The target is LigB, an aromatic ring-opening dioxygenase from Mycobacteriales, or possibly one domain of it.

Target sequence: MLTAAAFVPSPPLLVPELTGLAVSETDDLRGAVLEVGRSLSGAAEWVVVGAETAEQTVPSTARGTFLGFGVDVTVQLGPEAAGEPDPALALTALVAGWIRDRTAPGTHVTTHVVAADADAAHCADLGRDLRAELDRDDLPRALLVVADGATTLTAKAPGAYDPRSEEVEAALAAALGAGDTEVLTALDPDLCSDIKLTGRAAWHVLAATLGARPRSASVTYSAAPYGVGYHVGIWTP

Starting binder, a nanobody: QVQLQESGGGLVQAGGSLRLSCAASGSIADFIAVTWYRQAPGKQREWVATMRGDGKTFYASSVEGRFTLSRDNAKNTVYLQMNSLKPEDTAVYYCNLLKEDYQYWGQGTQVTVSS

Co-folded model of the target and the binder:
């Protein structure tokens, strides 16, 4: 049974070992992300969604490491996770595992990566399937979305500046704060592709998984410190 | 905005050598990490090697001692020297650059090692 939905951004800089002496600049973001993990720690399972190049599923038996980003910080996706930590594990799963290990080490994490270019119909189908998975019995389960906003919000942003991203990002932030699943569903795939809103498919899946507006919504972090939209919050179905 | 282009792939006999290049359209002097991955048909993507911005390198056990990372900041390029190549090294090789908070990917270069 779905008891909470949450969202966090995907940047590897969440891992303090990657930031070195500049770790204080990400303290607020990291603190908000870890508070999400604590808020979800009552769930027996986290069903995680992110958008990356290729569709895949990562089971709770997997282990990973941020060594592919230059630091050997290991993560587990469940208490029975085994084998060598995989440096090529999907970033969505690495972020979820990093949160899990620090806030809810008894929790099982199953990760669904949707293709970042998936059309709206596919995202809607996946969201319905994930809702059925979340509701398959009475065990408390959380949905965790690992997704960014636009990557084109400033001249220094990795996608460079695109002025169309400001209005879209403001609408995304407002929708997340209001629990407005209709605005999320209405995110245009072509425009989001143009402004490099890389999390668009995951936002579509969030809206489709909820189906209706949540009973409450809370956003604890919303900013673009590197020209990439980062949003952290919790929805109560 | 950074674009990456891999090159240097091709067909080589087992025991041969290739040098892959990952050329960036902008400065790489301040990257956090550069990583090579590879993917053979029908297999999962595999981590190969990582170079940190401070020059420290890490290698998968399957390539350690045979593959060497290096960089040329003047050319904005990272190299993967591949020696003693085996048929098992056959894959598309992808370069990943982590700079600031963002990952950049190349399109890949094919390496084929014949027995």
């Amino acid at each position: 049974m779905l008891t909470a939905a949450a969202f966090v951004p995907s940047p590897p800089l969440l891992v303090p070992e990657l930031t070195g002496l500049a770790v204080s600049e990400t303290d607020d973001l990291r603190g908000a992300v870890l508070e999400v993990g604590r808020s979800l720690s009552g769930a027996a399972e986290w069903v995680v969604v992110g958008a990356e190049t290729a569709e895949q599923t990562v089971p709770s038996t997997a282990r990973g490491t941020f060594l592919g980003f230059g630091v050997d910080v290991t993560v587990q996706l469940g208490p029975e996770a085994a084998g060598e930590p995989d440096p090529a594990l999907a970033l969505t799963a690495l972020v979820a595992g990093w949160i899990r290990d620090r806030t809810a080490p008894g929790t099982h994490v199953t990760t669904h990566v949707v293709a970042a270019d998936a059309d709206a119909a596919h995202c809607a189908d996946l969201g319905r399937d994930l809702r059925a998975e979340l509701d398959r019995d009475d065990l408390p389960r959380a949905l965790l979305v690992v997704a960014d906003g636009a990557t084109t919000l400033t001249a220094k942003a990795p996608g460079a500046y695109d002025p169309r991203s400001e209005e879209v990002e403001a609408a995304l932030a407002a929708a997340l704060g209001a629990g407005d699943t209709e605005v999320l569903t209405a995110l245009d795939p072509d425009l989001c592709s143009d402004i490099k809103l890389t999390g668009r498919a995951a936002w579509h899946v969030l809206a489709a998984t909820l189906g209706a507006r949540p009973r409450s919504a809370s956003v604890t972090y919303s900013a673009a410190p590197y020209g990439v939209g980062y949003h952290v919050g919790i929805w109560t179905p | 905005q950074v674009q990456l282009q891999e090159s240097g792939g091709g067909l080589v006999q087992a025991g041969g050598s290739l040098r892959l290049s990952c050329a960036a359209s902008g400065s790489i002097a301040d990257f956090i990490a550069v990583t090579w991955y590879r993917q053979a048909p029908g297999k999962q993507r595999e981590w190969v090697a990582t170079m940190r911005g401070d020059g420290k390198t890490f290698y998968a056990s399957s390539v350690e001692g045979r593959f060497t990372l290096s960089r040329d900041n003047a050319k904005n390029t990272v190299y993967l020297q591949m020696n003693s190549l085996k048929p098992e090294d056959t894959a598309v090789y992808y370069c990943n650059l982590l700079k600031e908070d963002y990952q950049y990917w190349g399109q890949g270069t094919q390496v084929t090692v014949s027995s």

The site is largely nonpolar. It includes target residues L67 to G70, P87 and A88, a helical patch around P12 and L13, and loops bearing T151, P158 and Y226. Numbering runs sequentially along each chain and follows no antibody scheme. All structures and binding effects are computed rather than measured, and may be mistaken.

## Mutant 1: Q103F

Q103, in the binder's CDR3, rests against target F69. With Q103F in place, predicted binding is far weaker than for the reference (the best design so far, initially the starting nanobody). No reliable pose emerges, perhaps because a rigid benzyl group does not fit here.

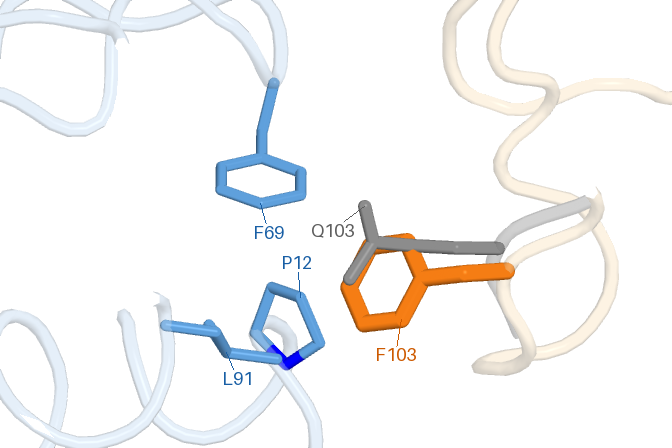
Q103F near target P12, F69 and L91, with the old side chain gray, the new one orange and target residues blue. Throughout, dashed lines are the polar contacts of just the one model drawn; some don't hold up in repeat predictions, and the text doesn't count them.

## Mutant 2: Y104S

CDR3 residue Y104 lies against target P158. In the model, Y104S renders the binder much less sticky. Its placement becomes uncertain, plausibly because serine cannot replace an aromatic face against proline.

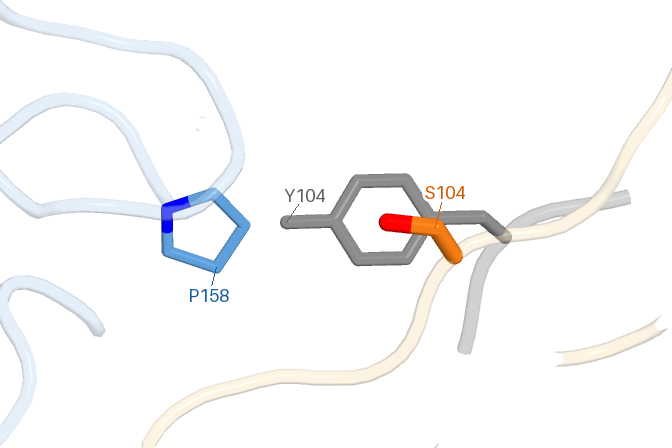
Y104S beside target P158.

## Mutant 3: D101Q+Y102V

In CDR3, D101 touches target L13 and Y226 and hydrogen-bonds to Y230, while Y102 meets target T151 and P158. This variant should bind less tightly than the reference. Q101 keeps the packing but loses the hydrogen bond, and V102 reaches only P158. Either loss could be responsible.

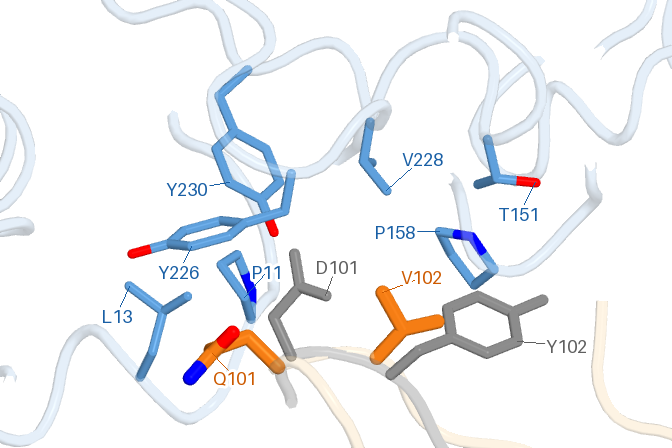
D101Q+Y102V among target L13, T151, P158, Y226 and Y230.

## Mutant 4: L98W+Y102L

CDR3 residue L98 contacts target P12 and F69, and Y102 spans target T151 and P158. With both swaps, computed binding is far weaker than for the reference. W98 keeps its partners, but L102 loses T151 and binder D101 leaves target Y226. Crowding and lost packing may both contribute.

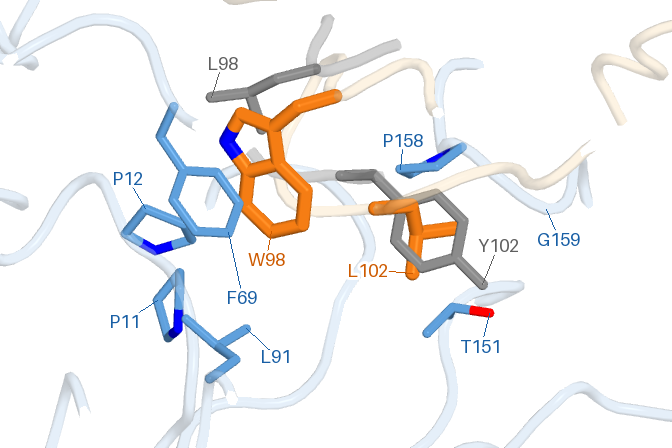
L98W+Y102L near target P12, F69, T151 and P158.

## Mutant 5: L98W

Here only L98, against target P12 and F69, changes. L98W is predicted to make the binder much less sticky than the reference, even with Y102 intact. Tryptophan touches the same two residues, so the contacts offer no explanation, though it may be too bulky.

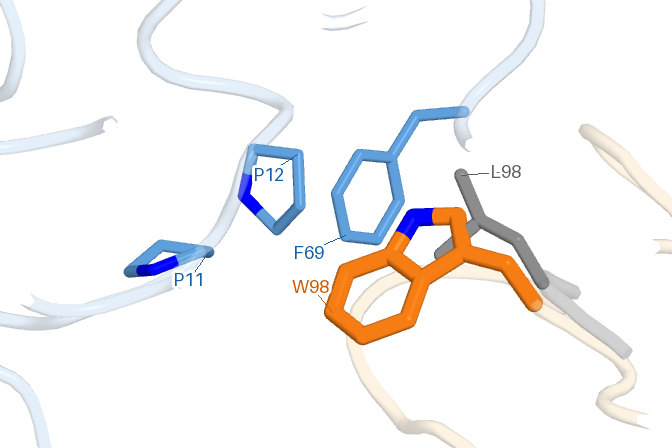
L98W beside target P11, P12 and F69.

## Mutant 6: Y102I

Y102I replaces the ring lying on target T151 and P158. The variant should bind less tightly than the reference. Yet isoleucine keeps both contacts and adds target V228. Binder F58 and D101 gain target G70 and P11 respectively, and binder Y104 hydrogen-bonds to the P158 backbone. These gains do not explain the decline, but a flat ring may suit this surface better.

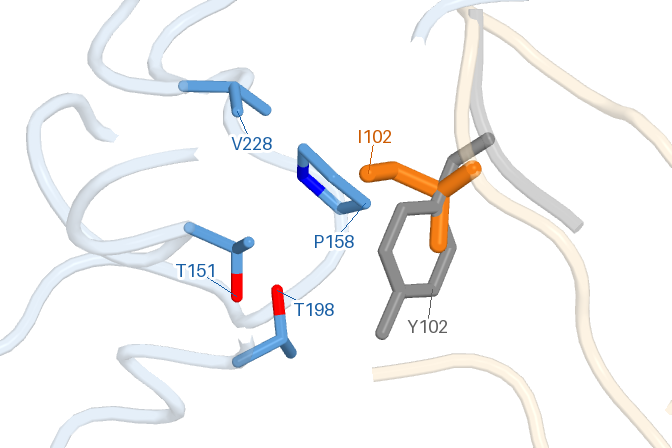
Y102I among target T151, P158, T198 and V228.

## Mutant 7: Q103P

Proline replaces the glutamine against target F69. With Q103P, predicted binding is stronger, and this becomes the reference. P103 touches target P12 as well as F69, while binder L98 trades P12 for target L18. Binder Q1 and T35 gain packing with target A160 and G68 respectively, although D101 loses its hydrogen bond to target Y230. A compact nonpolar ring probably suits the patch and may stiffen CDR3.

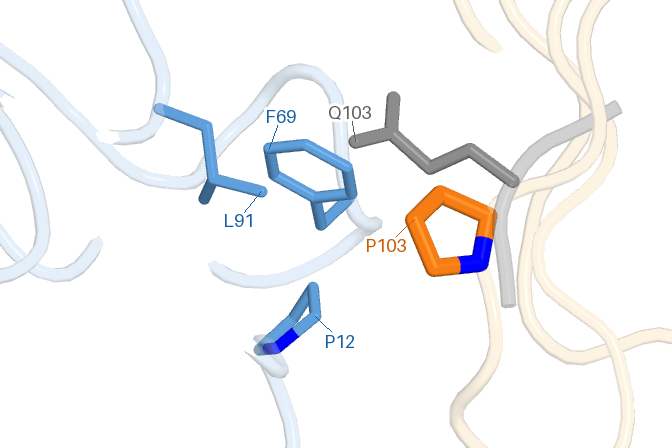
Q103P near target P12, F69 and L91.

## Mutant 8: F58M

F58, in CDR2, leans on target L67. F58M renders the modelled binder stickier and joins Q103P in the reference. The partner is still L67, so the reason is unclear, though flexible methionine may fit around leucine more closely.

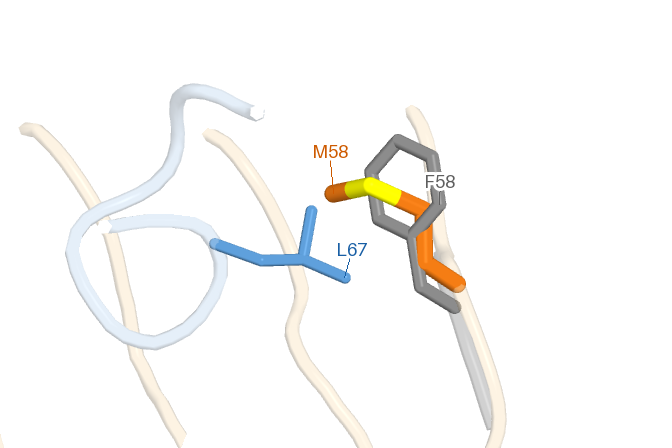
F58M beside target L67.

## Mutant 9: D101S

In the reference, D101 touches target L13. The D101S variant should bind about equally well, and the swap is not kept. Serine preserves that contact, suggesting that the carboxylate matters little with the bond to target Y230 already gone.

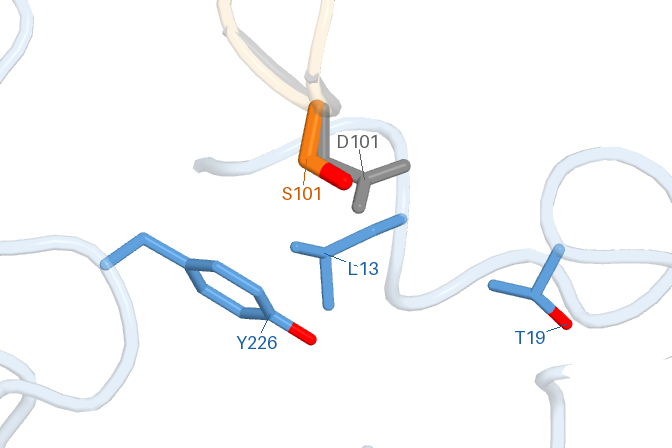
D101S near target L13, T19 and Y226.

## Mutant 10: F31M+E100M

Neither F31 in CDR1 nor E100 in CDR3 has a lasting contact with the target. With both swapped to methionine, predicted binding is stronger, and both enter the reference. M31 remains unengaged, whereas M100 settles against target L13, T19 and Y226. Binder L98 regains target P12, while A33 and D101 ease off target F69 and L13 respectively. M100's nonpolar packing is a plausible cause, but neither swap is tested alone.

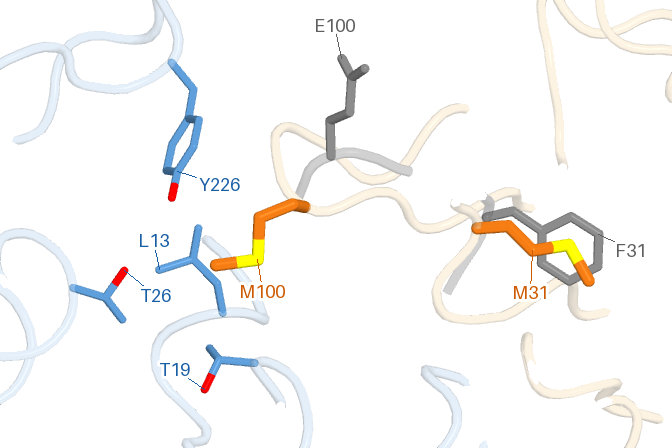
F31M+E100M with target L13, T19, T26 and Y226.

## Mutant 11: A33S+Y102I

A33, in CDR1, only grazes target F69 and G70, while Y102 covers target T151 and P158. The pair of swaps is predicted to leave the binder much less sticky than the reference. S33 hydrogen-bonds to the F69 backbone, but I102 loses T151. Binder Q1 shifts from target A160 to K196, binder D101 shifts from target Y226 to P158, and M58 gains target G70. Losing the ring probably contributes, as in mutant 6, but serine's share is unknown.

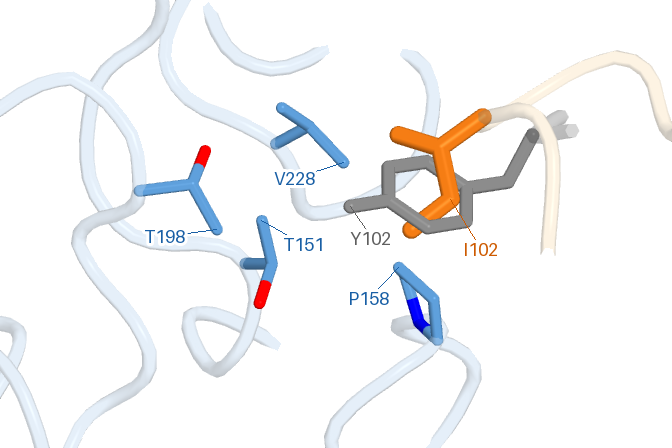
The Y102I swap among target T151, P158, T198 and V228.

## Mutant 12: A33D

Aspartate replaces the alanine that brushes target F69 and G70. The A33D variant should bind far less tightly than the reference. No dependable pose is found, possibly because a charge is costly to bury beside F69.

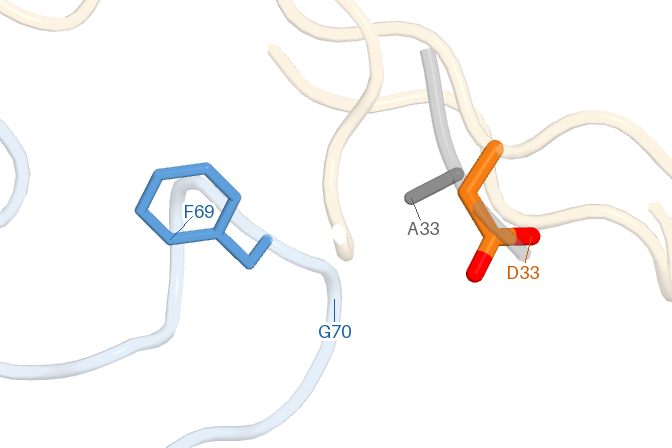
A33D laid onto the earlier design's pose, beside target F69 and G70.

## Mutant 13: Y102F

Y102F removes the hydroxyl from the ring on target T151 and P158. With it in place, computed binding is about the same, and the reference keeps tyrosine. F102 holds both contacts and adds target V228. Isoleucine reaches the same residues in mutant 6 yet loses ground, so the ring itself seems to matter.

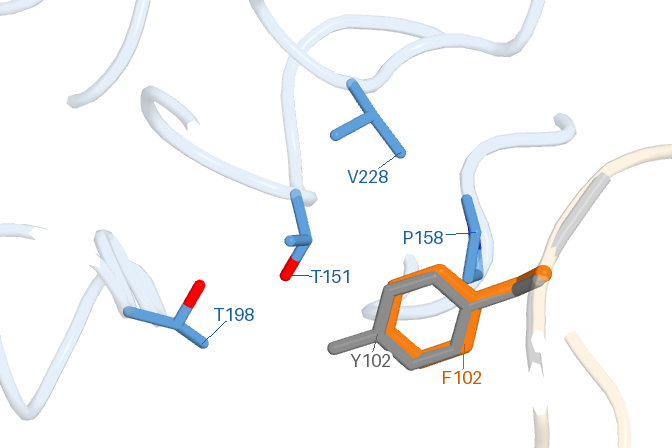
Y102F among target T151, P158, T198 and V228.

## Mutant 14: N96G+P103A

In CDR3, N96 skims target F69 and P103 sits on target P12. In the model, these swaps make the binder less sticky than the reference. G96 makes no stable contact and A103 only brushes F69, although framework Y37 gains a hydrogen bond to the backbone of target P87. Both swaps remove packing surface and may loosen the loop.

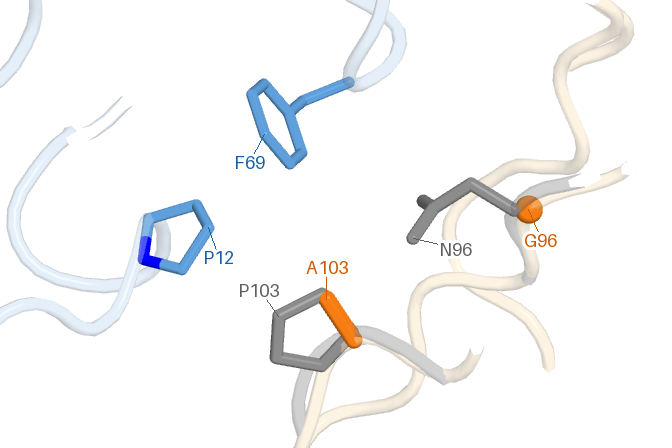
N96G+P103A near target P12 and F69.

## Mutant 15: R52L+L98D

R52, in CDR2, contacts target G70, and L98 nestles among target P12, L18 and F69. This variant should bind far less tightly than the reference. It cannot be placed with confidence. A charge in that nonpolar cluster is a likely problem, but R52L may contribute.

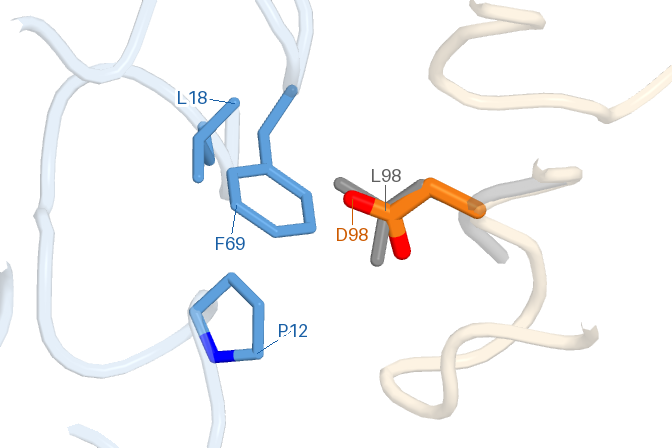
L98D laid onto the earlier design's pose, among target P12, L18 and F69.

## The final design and what the target favors

The best design is mutant 10, carrying F31M+F58M+E100M+Q103P. It is predicted to bind far better than the starting nanobody, with a confidently modelled interface.

Final sequence: QVQLQESGGGLVQAGGSLRLSCAASGSIADMIAVTWYRQAPGKQREWVATMRGDGKTMYASSVEGRFTLSRDNAKNTVYLQMNSLKPEDTAVYYCNLLKMDYPYWGQGTQVTVSS

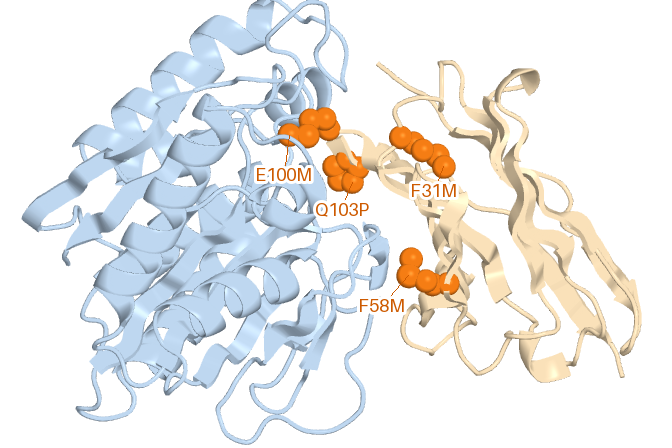
The final complex, with the target pale blue, the binder pale orange and side chains that differ from the start as orange spheres.

The predictions favor a CDR3 with well-fitted nonpolar side chains. That means leucine at 98 against target P12, L18 and F69, proline at 103 against P12, and probably methionine at 100 across target L13, T19 and Y226. Around target P158, they favor tyrosine or phenylalanine at binder position 102 and tyrosine at 104. Position 101 tolerates serine.

Outside CDR3, methionine is preferred to phenylalanine at 58. Binder T35, Y37 and T50 hydrogen-bond to the backbone of target L67 or G68, and W47 covers target L67 and P87, though none of these four is varied.

The predictions argue against large rings at 98 or 103, removing the rings at 102 or 104, and aspartate at 33 and probably at 98. They appear to reward a side chain's shape and chemistry more than the number of residues it touches.